Target, a GTP-binding protein from Fusobacterium animalis: MRVKEGIELLDTPGILWPKFESETVGINLAITGAIRDEILPIEDVACSLLRKILQQGRWESLKERYKLLEEDRDDNVLENILSKIALRMAMLNKGGELNVLQAAYTLLRDYRIAKLGKFGLDEI

Starting design, a 65-residue minibinder: SNYMEEKLKSIRRKTKIIIARIKIIIELIEAIKQSGDEEKNRENKELIIKHINVIIFLIEKIKQQ

Here is the predicted structure of the unmutated complex.
């Protein structure tokens, strides 16, 4: 039985039961909705999804879906993209400020229901 | 002096937001003029209304200052 720290393998050759020590695996489960949104830092999960979308060359899908402009792209501060989604889609909280949380939930939902296209998180 | 400066800062901020919303509305109007896609045009018209409502809200807040 192979054991990575904190992982206990069943006696089946070639199968590894993961302890989620990889943030990537945990984030991918969060993005797909396998972990309930209520216990997650949803804005951070949405930013992780944005990074993967940009890394896969899918910026144009975001532009079309959320009415973004090329200047809204910010590969360094992904939270700025969420703010632009809230701006362009008129998402406001009760105080009249941009509702970045709504933008984050909307982005995740749109990915899960394939509104941004169908693509995997680990491809590319 | 301080009170008037804070009031002017608040008005300037709301004015910048109004201008940004007007620019977005113009972009949406141009998209409607260039597209025959009835579904996209309906979505863009709904967004225009939402941005107009934000502008109205901000104008009312400026008037109350």
């Amino acid at each position: 039985m192979r054991v990575k720290e904190g992982i206990e393998l069943l006696d089946t050759p070639g199968i590894l039961w993961p302890k989620f020590e990889s943030e990537t695996v945990g984030i991918n489960l969060a993005i797909t909705g396998a972990i309930r949104d209520e216990i997650l830092p949803i804005e951070d999960v949405a930013c992780s999804l944005l990074r993967k979308i940009l890394q896969q060359g899918r910026w144009e899908s975001l532009k079309e879906r959320y009415k973004l402009l090329e200047e809204d792209r910010d590969d360094n501060v992904l939270e700025n993209i969420l703010s632009k989604i809230a701006l362009r889609m008129a998402m406001l909280n009760k105080g009249g400020e941009l509702n970045v949380l709504q933008a984050a939930y909307t982005l995740l939902r749109d990915y899960r229901i394939a509104k941004l296209g169908k693509f995997g998180l680990d491809e590319i | 002096s301080n009170y008037m400066e804070e009031k002017l800062k608040s008005i300037r901020r709301k004015t910048k937001i109004i201008i940004a919303r007007i620019k977005i509305i113009i972009e949406l109007i141009e998209a409607i003029k260039q597209s025959g896609d009835e579904e996209k045009n309906r979505e863009n018209k709904e967004l225009i209304i939402k941005h107009i409502n934000v502008i109205i809200f901000l104008i009312e807040k400026i008037k109350q200052q």

The target site combines helical residues (Glu64, Leu87, Arg88, Met89) with loop residues (Lys67, Leu69 and much of Ala90 through Leu98). All structures and binding outcomes here are computed, not measured. Each design changes the current lead, initially the starting binder, which has no reliably modelled position on the target.

Here's my read on H51E: probably a loss in predicted affinity. It puts a negative charge on the binder's second helix, but neither version docks convincingly, so contacts can't explain the drop.

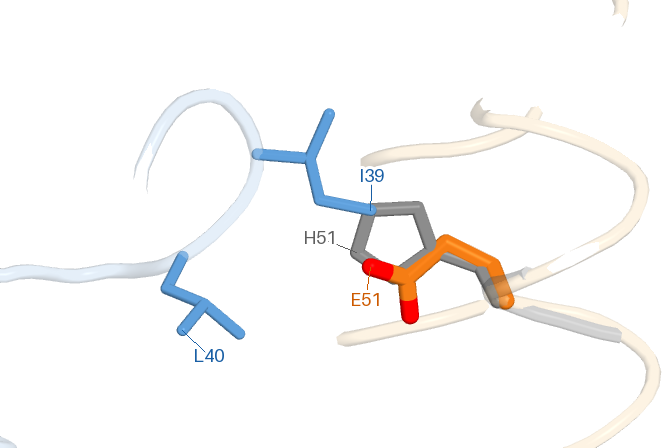
H51E near target Ile39 and Leu40, with the old binder laid onto the new pose (old side chain gray, new orange, target residues blue). Throughout, dashed lines are the polar contacts of just the one model drawn; the text follows the consensus of the predictions, so the two can differ.

Consider E27V, N44F and H51Y, which together worsen predicted binding. Polar side chains on both binder helices give way to greasier ones, and the binder still finds no definite position.

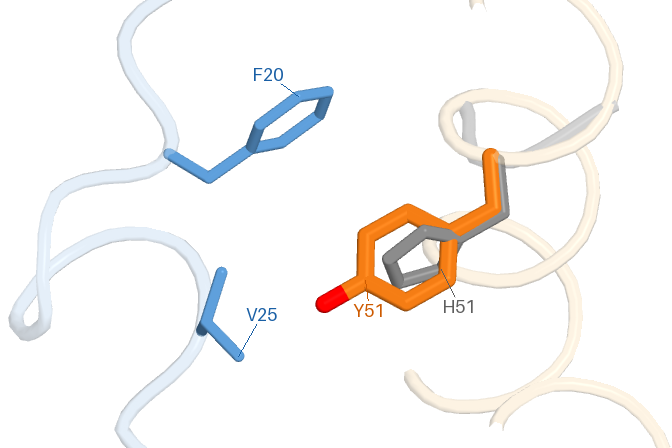
H51Y near target Phe20 and Val25, with the old binder laid onto the new pose.

Expected consequence of I24M, N44F and V54L: weakened binding. Again, extra hydrophobic bulk produces no trustworthy interface to interpret. The starting binder remains the current lead.

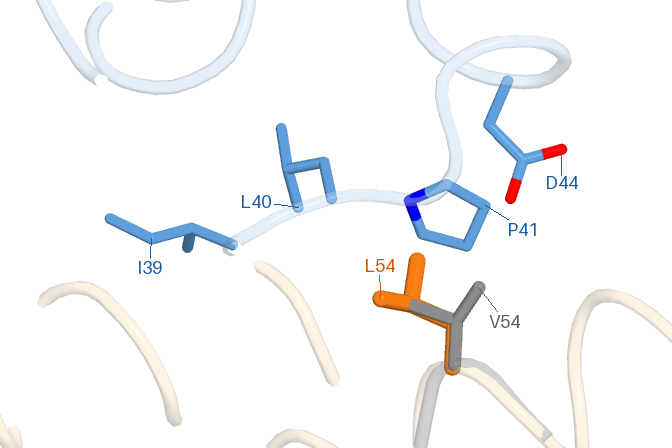
V54L near target Ile39, Leu40, Pro41 and Asp44, with the old binder laid onto the new pose.

If this binder is changed by R21L, I26P and V54I, it is predicted to bind more strongly. It now settles into place, with Leu21 on its first helix against target Ala90 and Ile54 on its second against target Leu92. Pro26 makes no lasting contact. Covering that nonpolar patch may help, but no single change can be credited. This becomes the current lead.

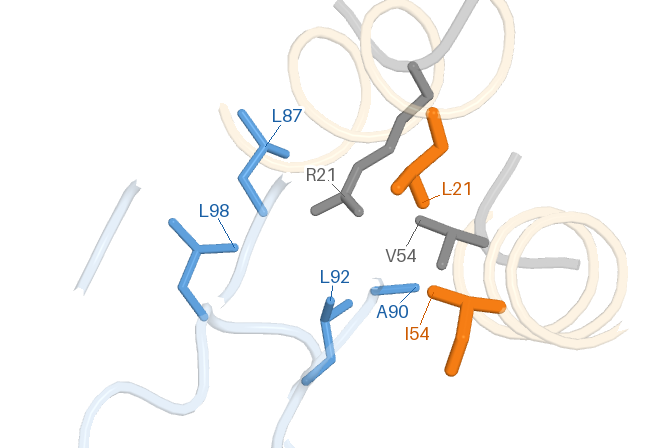
R21L and V54I with target Leu87, Ala90, Leu92 and Leu98.

Next come L47M and K50A, and the result is a much looser predicted binder. In the current lead, Leu47 rests against target Met89, while Lys50 hydrogen-bonds to that residue's backbone and touches target Ala90. Alanine can't make that side-chain bond, and methionine is floppier than leucine. Either might explain why the docking becomes uncertain.

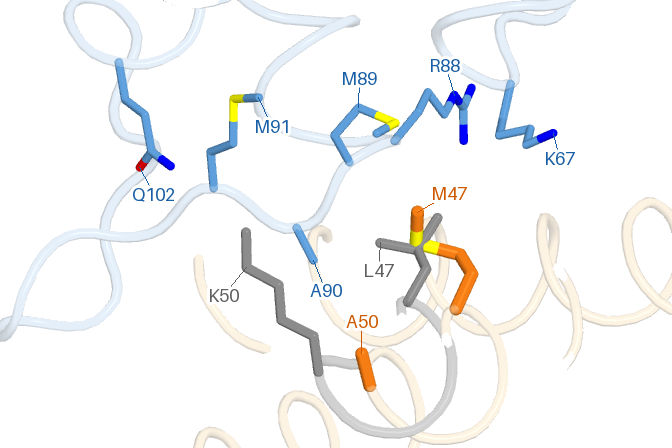
L47M and K50A with target Lys67, Arg88, Met89, Ala90, Met91 and Gln102.

The binder is altered by E27A, L28M and K61L. Its modelled grip is loosened sharply, leaving no dependable placement. Binder Glu27 had a salt bridge to target Arg88, Leu28 lay against target Lys67, and Lys61 grazed target Lys94 and Gly95. I suspect the lost charge pair, though it isn't tested alone here.

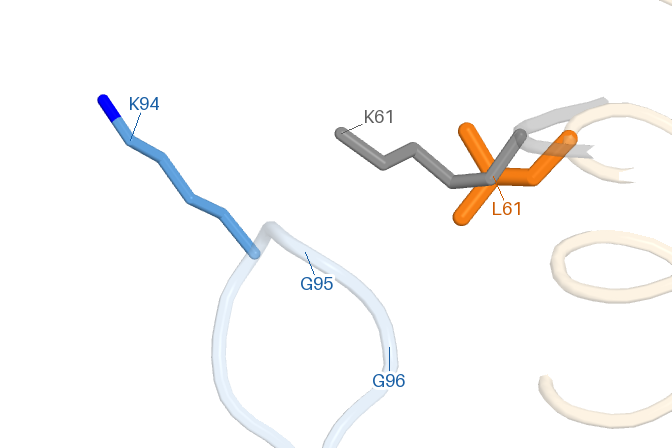
K61L with target Lys94, Gly95 and Gly96.

My read on R13V, I17M and K50P: probably a large loss in predicted affinity. Binder Arg13 had paired with target Glu97, Ile17 had touched target Leu98, and Lys50 had bonded to the target's Met89 backbone. The design no longer docks reliably. Proline could also distort the second helix, so there are several possible causes.

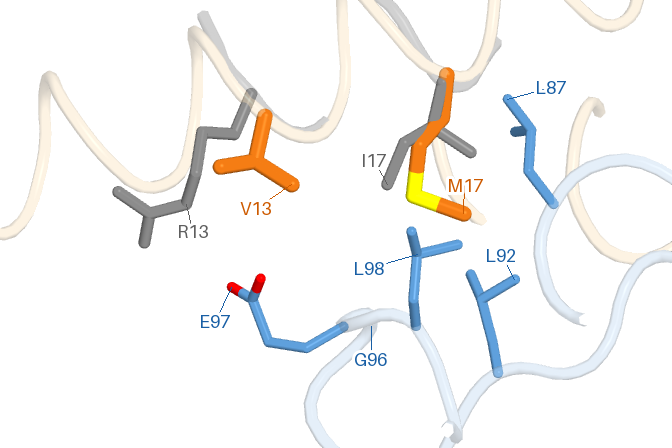
I17M and R13V with target Leu87, Leu92, Gly96, Glu97 and Leu98, with the variant laid onto the earlier pose.

Consider L47Y, which makes predicted binding much worse. The binder loses its defined position, and this time one change is responsible. Leucine's fit against target Met89 seems to depend on shape, and a long, rigid ring with a hydroxyl is presumably hard to accommodate.

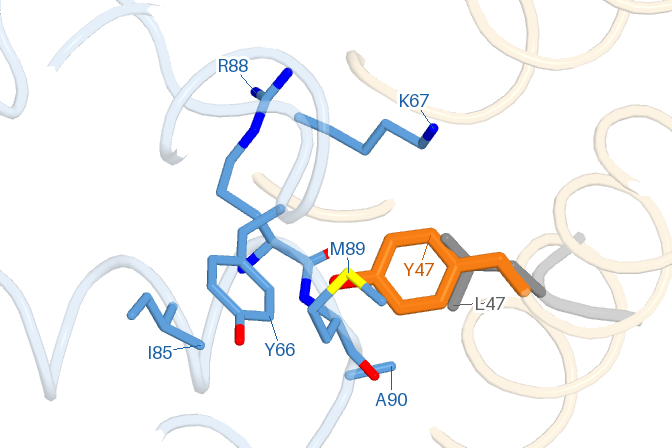
L47Y with target Tyr66, Lys67, Ile85, Arg88, Met89 and Ala90, with the variant laid onto the earlier pose.

Expected consequence of I54V: greatly strengthened binding. Where isoleucine touched only target Leu92, the restored valine reaches Ala90 too. Binder Lys61 also gains a hydrogen bond to the target's Lys94 backbone and a contact with Gly95. The smaller side chain probably lets the helix sit closer to the loop, which suggests the earlier gain came from R21L, I26P or both. This is now the current lead.

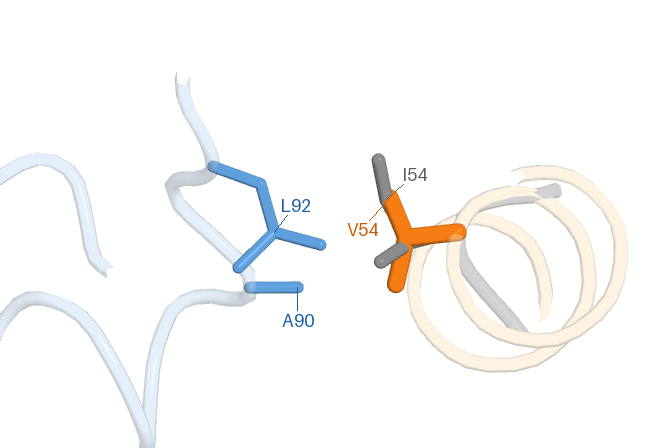
I54V with target Ala90 and Leu92.

With R13K and I56P, the binder is predicted to bind less strongly. Lys13 doesn't keep arginine's salt bridge to target Glu97. Position 56 stays clear of the target, but a proline there may bend the second helix. Binder Ile17 and Phe57 pick up target Leu87 and Gly96 respectively, while Glu27 loses target Arg88 and Val54 loses target Ala90. The interface appears to shift, and either change could be the cause.

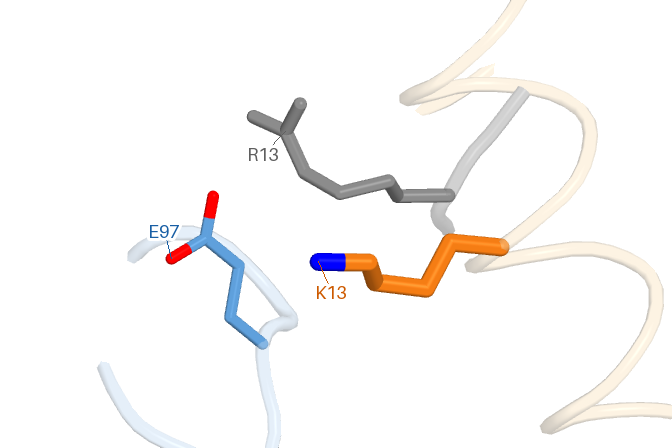
R13K with target Glu97.

R13Y and L58F are evaluated together, and they give a far looser predicted binder with no settled position. Tyrosine can't reproduce binder Arg13's charge pair with target Glu97. Binder Leu58 had nestled against target Leu92 and Gly96, where phenylalanine may be too bulky.

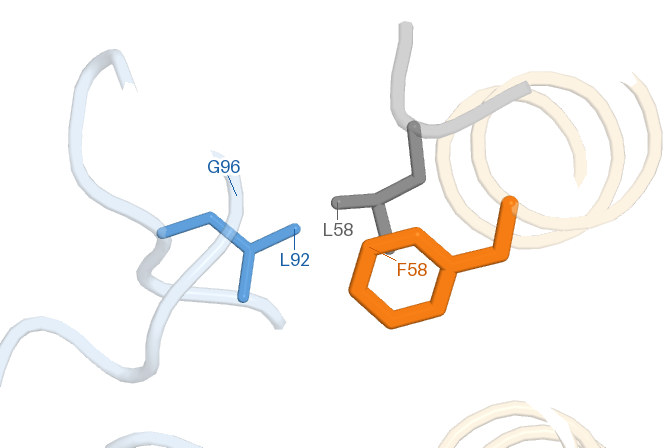
L58F with target Leu92 and Gly96.

The binder is altered by A20Q, E27H and N44E. Its modelled grip is loosened considerably. Binder Gln20 touches target Leu87, as alanine did. His27 gives up the salt bridge to target Arg88 and, along with binder Ile24, meets target Leu69. Glu44 replaces a hydrogen bond to target Lys67 with packing and a salt bridge. Those contacts don't explain so large a drop, though losing Arg88 or placing polar glutamine against Leu87 may contribute.

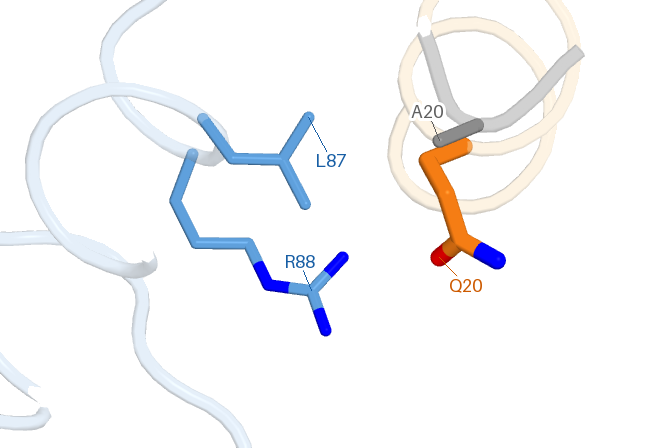
A20Q with target Leu87 and Arg88.

Here's my read on V54L: probably a loss in predicted affinity. Leucine still touches target Ala90 and Leu92, but binder Leu21 and Lys50 both lose Ala90, and Lys50 loses its bond to the target's Met89 backbone. As with isoleucine, the extra carbon plausibly props the binder away from the loop.

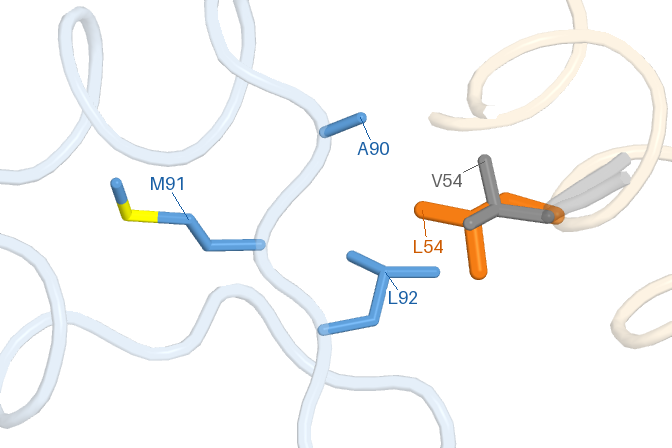
V54L with target Ala90, Met91 and Leu92.

Consider K40L, which worsens predicted binding severely. In the current lead, Lys40 on the second helix forms a salt bridge with target Glu64. Leucine offers that acid no partner, and the docking becomes unreliable, so the charge may help hold this end in place.

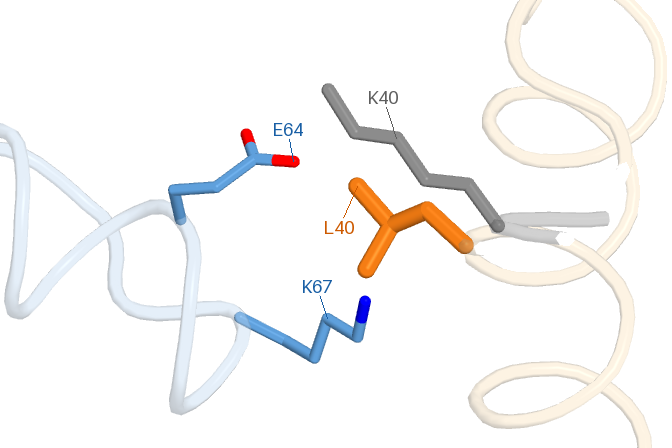
K40L with target Glu64 and Lys67, with the variant laid onto the earlier pose.

Expected consequence of E27F: weakened binding. The salt bridge to target Arg88 goes, phenylalanine finds no stable contact, and binder Ile24 comes off Arg88 as well. Glutamate may hold the arginine where Ile24 can lean on it.

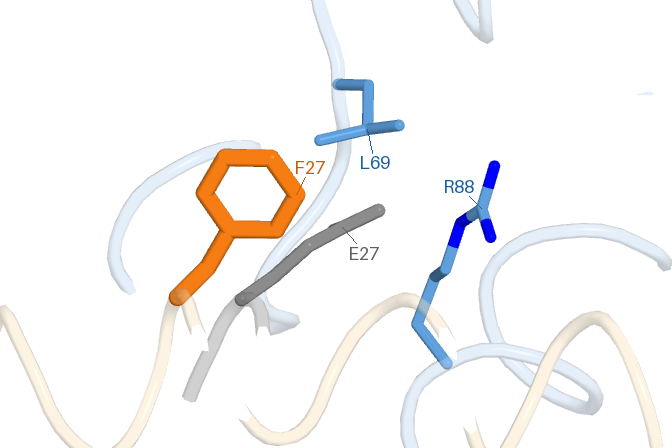
E27F with target Leu69 and Arg88.

If the binder is changed by R13K and L21S, it is predicted to bind more strongly. Neither new side chain keeps a lasting contact, so Arg13's pairing with target Glu97 and Leu21's contact with target Ala90 both go. Binder Lys14 also loses Glu97, and Lys50 loses the target's Met89 and Ala90. In exchange, binder Ile17 and Phe57 close onto target Leu92. Better burial of that leucine may outweigh the losses, although neither change is isolated. This takes over as the current lead.

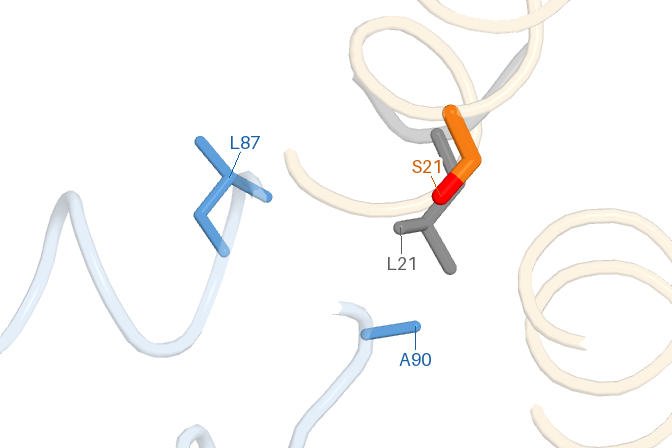
L21S with target Leu87 and Ala90.

That last design is the best overall, with a confidently modelled interface and far better predicted binding than the start. Its net changes are R13K, R21S and I26P.

Final sequence: SNYMEEKLKSIRKKTKIIIASIKIIPELIEAIKQSGDEEKNRENKELIIKHINVIIFLIEKIKQQ

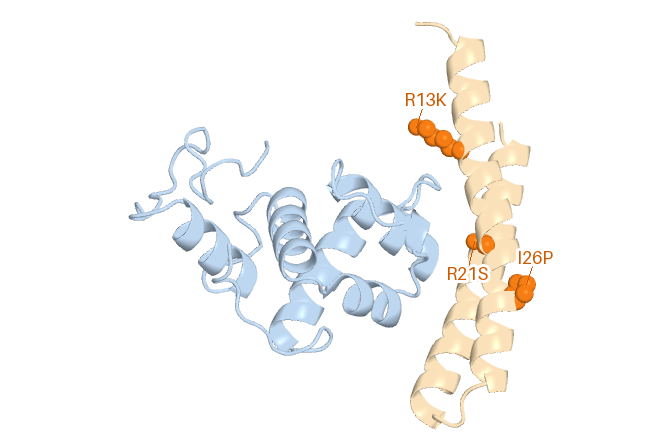
The final complex, with the target pale blue, the binder pale orange and side chains that differ from the start as orange spheres.

So what does this target want? The predictions favor a hydrophobic cluster around its Leu92, built from binder Ile17, Val54, Phe57 and Leu58. The clearest size preference is at 54, where valine beats both isoleucine and leucine. Binder Leu47, against target Lys67 and Met89, does much better than tyrosine. Ala20, Ile24 and Leu28 complete the nonpolar face against target Leu87, Arg88 and Lys67 respectively.

Around that core, the predictions favor an acid at binder position 27 for target Arg88, and keeping Lys40, although its bridge to target Glu64 isn't among the final contacts. Binder Asn44 hydrogen-bonds to target Lys67, while His51 and Lys61 reach the backbone of target Arg88 and Lys94 respectively. The salt bridges to target Glu97 and a hydrophobe at binder position 21 look dispensable. The models argue against extra bulk at 47 or 54 and against hydrophobes at 27 or 40. Prolines in the second helix also look risky, though they are only tested alongside other changes.